The starting design was a 79-residue helical minibinder directed at the NadR-type nicotinamide-nucleotide adenylyltransferase of Marivirga. All structures and effects on binding were predicted computationally, and none was measured.

Target sequence: MKKIAVIGPESTGKSTLTKDLAHYFNEPFVAEYGRTYLEENGSFYVESDLLNISKGMLEIEQTQAKNANRFLFCDTDLIMMKVWYEVKYGTCHPWVLGQLRSNPYDFHLLCAPDLPWEADPLRENPTTRVELFEHYQNELIDYQCAYSVISGTNDRLQKAIEVLEKI

Starting design: QPAITFDDQLMMAFMLYMLRKLKKQGGKGRKKRKKTLRLARKELKKLKKKVKKAKDSEFSEDDERVLEELERQLEELSQ

Folding the sequences together gives this model.
Amino acid sequence: MKKIAVIGPESTGKSTLTKDLAHYFNEPFVAEYGRTYLEENGSFYVESDLLNISKGMLEIEQTQAKNANRFLFCDTDLIMMKVWYEVKYGTCHPWVLGQLRSNPYDFHLLCAPDLPWEADPLRENPTTRVELFEHYQNELIDYQCAYSVISGTNDRLQKAIEVLEKI
Amino acid sequence: QPAITFDDQLMMAFMLYMLRKLKKQGGKGRKKRKKTLRLARKELKKLKKKVKKAKDSEFSEDDERVLEELERQLEELSQ
């Protein structure tokens, strides 16, 4: 069984892609836990809430992994949690960093934001989503994670399937 | 569902992070700093509209606290 993380900035379709992959492969998935946590505990949070989200996410992944045959699809991962920690608090809890090193995901699918090709072919007018995407990509490189970028408007599921069938 | 999602908060925190980085770099990134500041203000305005539309929810009070904190951080970084 391989644990597949689907990550990316908001509005890149990561949650839809996660569910579609799980359906296509007839495999379980883990929904974004941060959303569930904030719905249950309120939108105002402190640093210990990010640690609680990180721990709860891994607990759900471990439980769902028992039902997986080939893949477990995870919407969001500890790379995204590390980024959240660091952009909000300037540091990341050692427990999260330890889990990234000792329990790596087997593969990452990094969802790209849509970009207006006609407006700026040299990308001199980046959006915040593009900069966050690049930040995630740099983190994946720094942690030596196996990953592929998933882009395009109409064929992301097929591209993801083709990538996953080669690993 | 809260008016301000996990993704919304991450995007705003990331914009404030970028503004902090550019502020440390001084004049080297002055044009990019002005653009980042403008984008952060636009994003905060969008979040305020989301909270106002969801005002009849108990989660509005927590969302308002998040907005107040983001406004405070943006004001500090704009100095």
């Amino acid at each position: 069984m391989k644990k597949i993380a689907v990550i990316g900035p908001e509005s890149t379709g990561k949650s839809t892609l996660t569910k579609d992959l799980a359906h296509y492969f007839n495999e379980p998935f883990v929904a974004e836990y941060g959303r569930t946590y904030l719905e249950e505990n309120g939108s105002f949070y402190v640093e210990s809430d990010l640690l609680n989200i990180s721990k709860g996410m891994l607990e759900i992944e471990q439980t769902q992994a028992k039902n997986a045959n080939r893949f477990l699809f995870c919407d969001t991962d500890l790379i995204m949690m590390k980024v959240w920690y660091e952009v909000k608090y300037g540091t990341c809890h050692p427990w999260v960093l330890g889990q990234l090193r000792s329990n790596p995901y087997d593969f990452h699918l990094l969802c790209a934001p849509d970009l207006p090709w006609e407006a700026d072919p040299l990308r001199e007018n980046p959006t915040t989503r593009v900069e966050l995407f690049e930040h995630y990509q740099n983190e994946l490189i720094d942690y030596q994670c196996a990953y592929s970028v998933i882009s395009g408007t109409n064929d992301r599921l097929q591209k993801a399937i083709e990538v996953l069938e080669k690993i | 569902q809260p008016a301000i999602t996990f993704d919304d908060q991450l995007m705003m925190a990331f914009m404030l992070y970028m503004l902090r980085k550019l502020k440390k770099q001084g004049g080297k990134g002055r044009k990019k700093r002005k653009k980042t500041l403008r984008l952060a203000r636009k994003e905060l305005k969008k979040l305020k509209k989301k909270v106002k539309k969801a005002k009849d929810s108990e989660f509005s009070e927590d969302d308002e606290r998040v907005l107040e904190e983001l406004e405070r951080q943006l004001e500090e970084l704009s100095q």

Binder helix 1 supplied most of the interface. Its F6 and L10 lay against target W84, Q9 hydrogen-bonded to the backbone of target S43, and F14 and Y17 met target V87 and H135. From helix 2, K32 formed a salt bridge with target E131. Helix 3 placed D62, D63, R65 and V66 along the target loop containing S43 and F44.

## Mutant 1: Y17W

Y17W greatly increased predicted affinity, and this mutant became the parent, the design on which further mutations were made. On helix 1, tryptophan met the same target residues as tyrosine, V87 and H135. Its larger ring probably covered that patch more fully, although binder F14 lost contact with target V87.

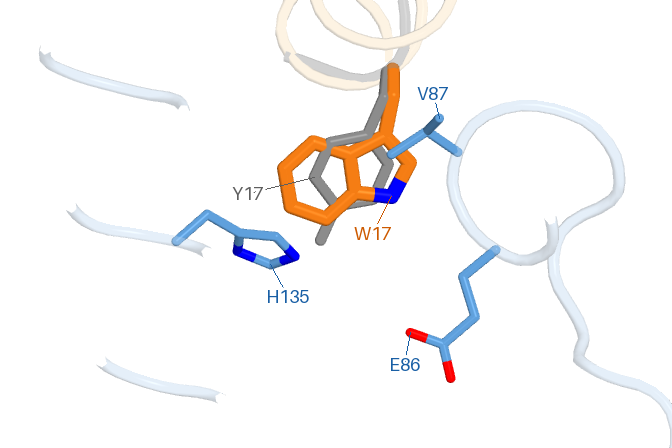
Y17W near target E86, V87 and H135, with the old side chain gray, the new one orange and target residues blue. Only one of the repeated predictions is pictured each time, with dashes for its possible hydrogen bonds; the text counts only contacts that most of the models share.

## Mutant 2: D62S

D62S was predicted to be severely damaging. The helix 3 aspartate had rested against target G42 and F44, whereas the serine mutant could not be placed reliably. Aspartate's shape or charge may suit this loop, but there were no dependable new contacts to compare.

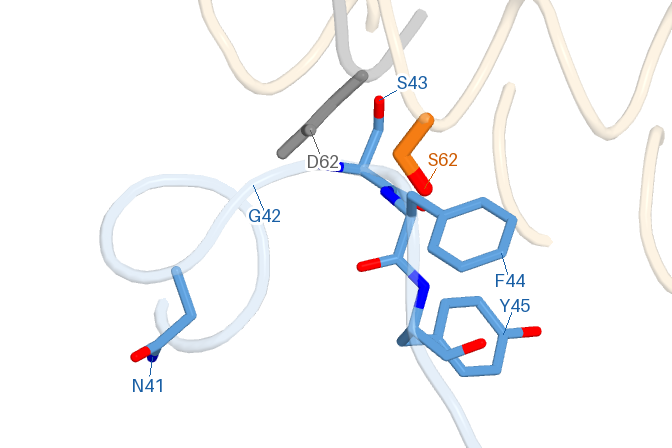
D62S overlaid on the parent's pose, beside target G42, S43 and F44.

## Mutant 3: F59A

With F59A, predicted affinity decreased sharply. The phenylalanine, in a binder loop, had touched target E39 and G42, while alanine made a backbone hydrogen bond to target S43 in a shifted pose. Binder P2 lost its contacts with target E39 and S43, and binder Q9 its hydrogen bond, suggesting that the ring helped to seat the binder.

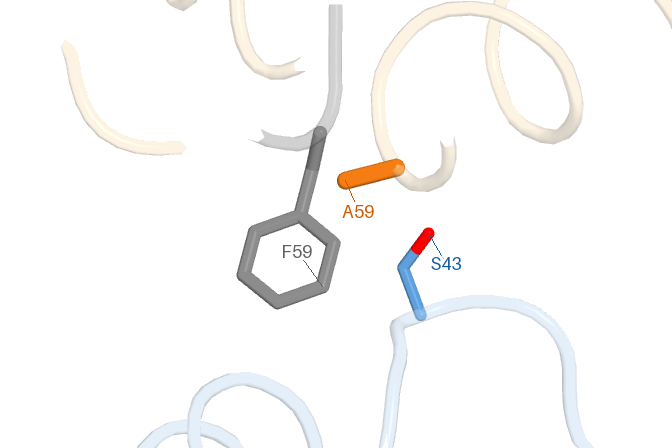
F59A beside target S43, with the parent overlaid on the new pose.

## Mutant 4: Q1N

Q1N underperformed the parent by a wide margin in silico. The N-terminal glutamine had reached target E39, but asparagine, one methylene shorter, found no stable partner. Binder P2 also parted from target E39 and S43, so the longer side chain may have helped to hold the terminus down.

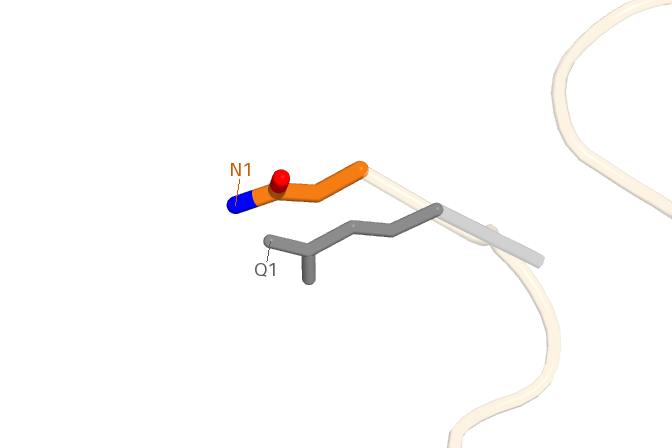
Q1N, with the parent overlaid on the new pose and no target residue near enough to draw.

## Mutant 5: Q9F

Q9F caused a large decrease in predicted affinity. Phenylalanine kept this helix 1 position against target Y45 and added target K88, but its side chain could not hydrogen-bond to the target S43 backbone. The added nonpolar surface apparently did not compensate for that polar link.

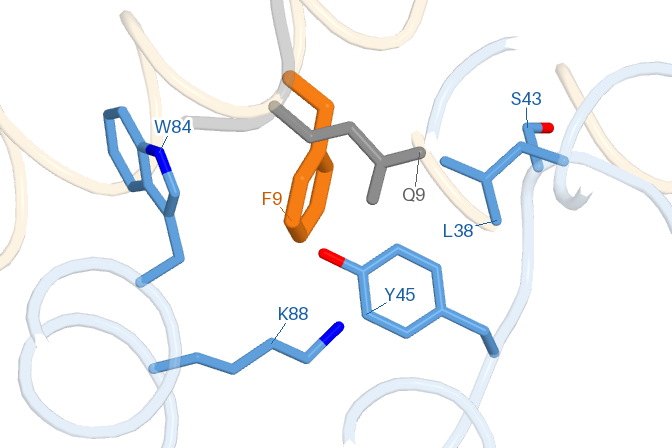
Q9F among target S43, Y45, W84 and K88.

## Mutant 6: Q9K and K35H

Together, Q9K and K35H were predicted to be highly damaging. Binder K9 only grazed target S43 and W84, without glutamine's hydrogen bond. On helix 2, H35 met target P126, whereas K35 had lacked a consistent partner, and the pose shifted. The missing hydrogen bond echoed Q9F, but the two mutations' effects could not be separated.

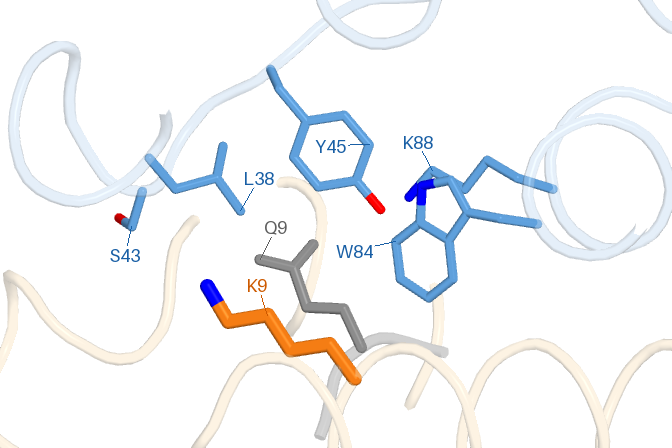
Q9K near target S43, Y45 and W84.

## Mutant 7: M18L

Predicted affinity fell steeply with M18L. Both side chains touched target E131 from helix 1, so the local contacts did not explain the result. The losses lay farther away, between binder P2, D63 and R65 and the target's S43 and F44.

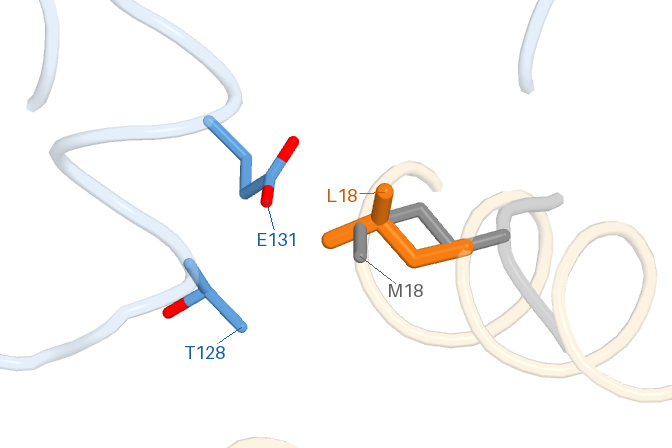
M18L beside target T128 and E131.

## Mutant 8: Q9N and V66T

The combination of Q9N and V66T outperformed the parent in silico and replaced it. Binder N9 preserved the hydrogen bond to the target S43 backbone and the contact with target Y45. On helix 3, valine had simply leaned on target S43 and F44, whereas threonine hydrogen-bonded to both, though binder D63 lost a backbone bond to S43. A hydroxyl plausibly suited the loop's exposed polar groups, but neither mutation was tested alone.

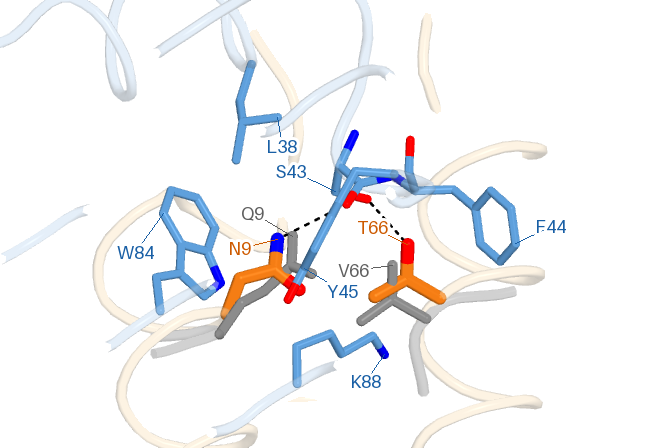
Q9N and V66T around target S43, F44 and Y45.

## Mutant 9: D62V

D62V greatly underperformed the new parent in silico. Aspartate had contacted target G42, and with valine no reliable binding pose emerged. A small polar residue and a branched nonpolar one had now behaved alike, pointing to a specific role for the carboxylate.

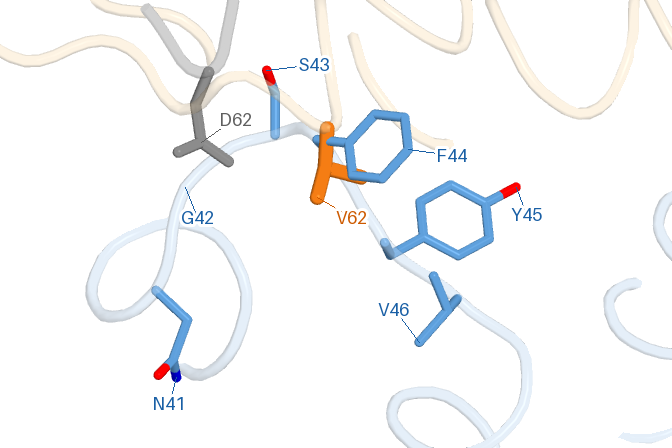
D62V overlaid on the parent's pose, near target G42, S43 and F44.

## Mutant 10: D7L

D7L was predicted to be strongly damaging. The helix 1 aspartate had sat close to the like charges of target E10 and E32, but had also formed a salt bridge with target R35. Leucine left the binder's placement uncertain, suggesting that the bridge outweighed any repulsion and that this charged patch disfavored a hydrocarbon side chain.

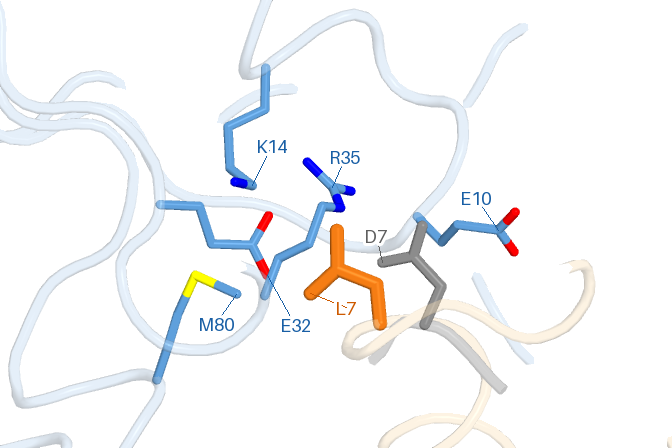
D7L among target E10, K14, E32 and R35.

## Mutant 11: D7E and N9Q

Pairing D7E with N9Q markedly decreased predicted affinity. Binder E7 retained the salt bridge with target R35, but the pose moved, Q9 only brushed target S43 and Y45, and the binder's N-terminus left target E39. Since glutamine had made the S43 hydrogen bond in earlier parents, the longer acid may have displaced helix 1, although its effect was not isolated.

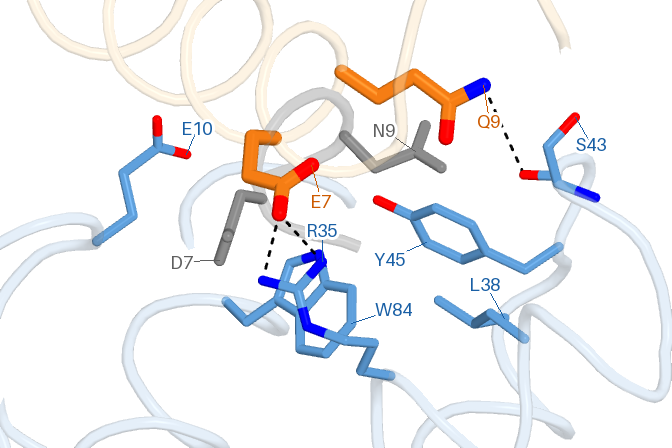
D7E and N9Q with target E10, R35, S43 and Y45.

## Mutant 12: M18T

M18T was predicted to be tolerated, with little net change, and was not carried forward. Threonine exchanged methionine's contact with target E131 for target T127 and T128, hydrogen-bonding to the latter. Binder W17 gained target E131 and L132 while binder M11 lost target T128, so gains and losses may have balanced.

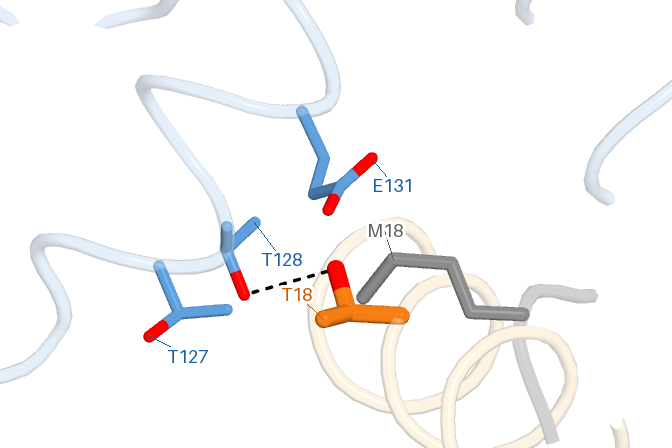
M18T beside target T127, T128 and E131.

## Mutant 13: P2Y

P2Y decreased predicted affinity. In the binder's N-terminal loop, proline had nestled against target L38, E39, G42 and S43. Tyrosine kept only G42 and S43, and binder Q1 lost target E39. The compact, rigid proline probably fitted this surface better.

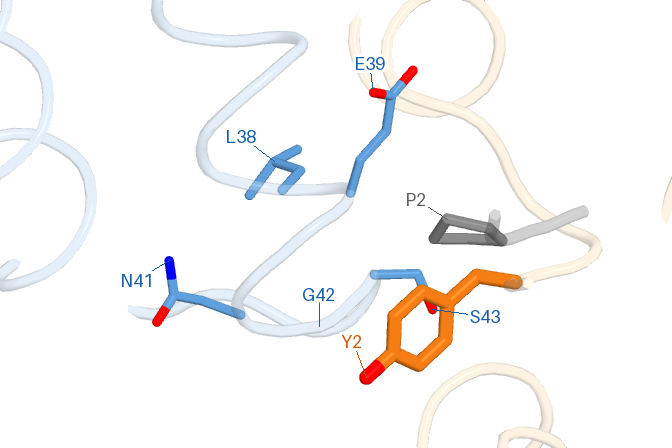
P2Y near target L38, E39, G42 and S43.

## Mutant 14: F6M

F6M was predicted to be advantageous and was incorporated into the parent. Methionine kept this helix 1 position against target E32, G34, R35, L38 and W84, and also reached target M80. Its flexible chain may have followed the pocket more closely than a rigid ring, offsetting the loss of binder T66's bond to the target S43 backbone.

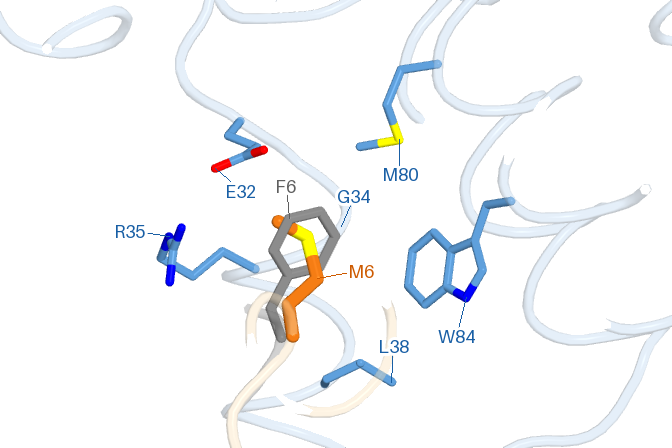
F6M among target E32, G34, R35, L38, M80 and W84.

## Mutant 15: F14L

In silico, F14L underperformed the parent. From helix 1, leucine retained target T128 and L132 and gained V87, but gave up E131 and H135. The broader aromatic ring likely spanned this target helix more effectively.

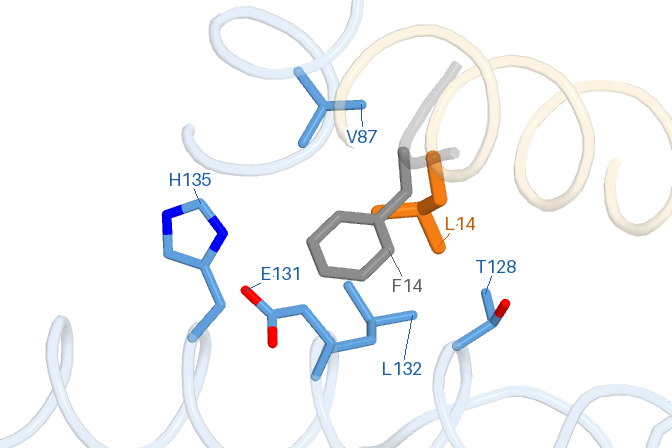
F14L with target V87, T128, E131, L132 and H135.

## Mutant 16: R20F

R20F left predicted affinity essentially unchanged, and the parent was retained. The helix 1 arginine had hydrogen-bonded to the backbone of target V87, whereas phenylalanine made no persistent contact. Binder M6 also lost target M80. Either these interactions contributed little, or a new contact between binder A13 and target K88 compensated.

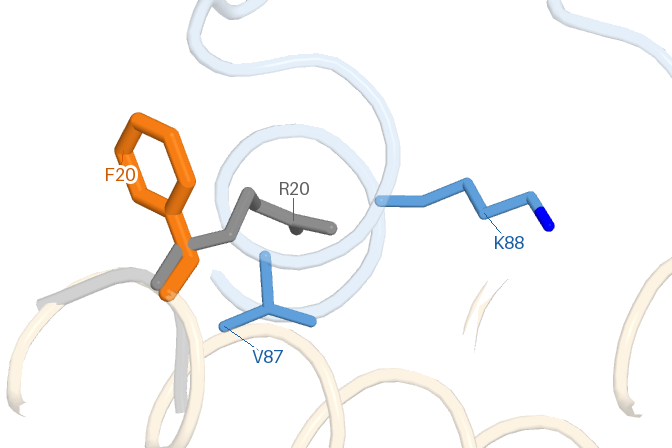
R20F beside target V87 and K88.

## The resulting design

The best design carried F6M, Q9N, Y17W and V66T. It far outperformed the starting design in silico, and its interface was modelled with confidence.

Final design: QPAITMDDNLMMAFMLWMLRKLKKQGGKGRKKRKKTLRLARKELKKLKKKVKKAKDSEFSEDDERTLEELERQLEELSQ

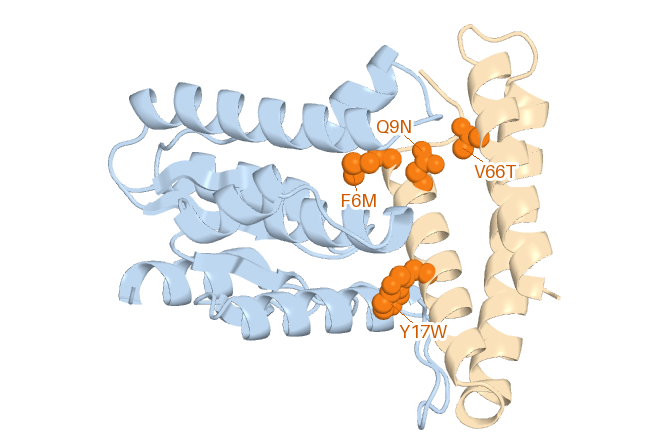
The final complex, with the target pale blue, the binder pale orange and side chains that differ from the start as orange spheres.

On helix 1, the predictions favored a flexible hydrophobic residue at position 6, against target L38 and W84, and broad aromatics at 14 and 17, beside target H135. Tryptophan at 17 gave the largest predicted gain. Position 7 favored aspartate, paired with target R35 despite the neighboring acids.

At the target loop around S43 and F44, the predictions favored hydrogen-bonding partners: an amide at binder position 9, threonine at 66 (tested only alongside asparagine at 9), and aspartate at 62, which bonded to the loop's backbone in the final model. Binder Q1, P2 and F59 appeared to steady the pose nearby.

The predictions argued against replacing binder D7 or D62 with neutral residues, losing the hydrogen bond from position 9, trimming the rings at 14 or 59, or altering the N-terminus. Binder position 20 tolerated phenylalanine, while position 18 accepted threonine but not leucine, so even a conservative exchange could carry a large predicted cost.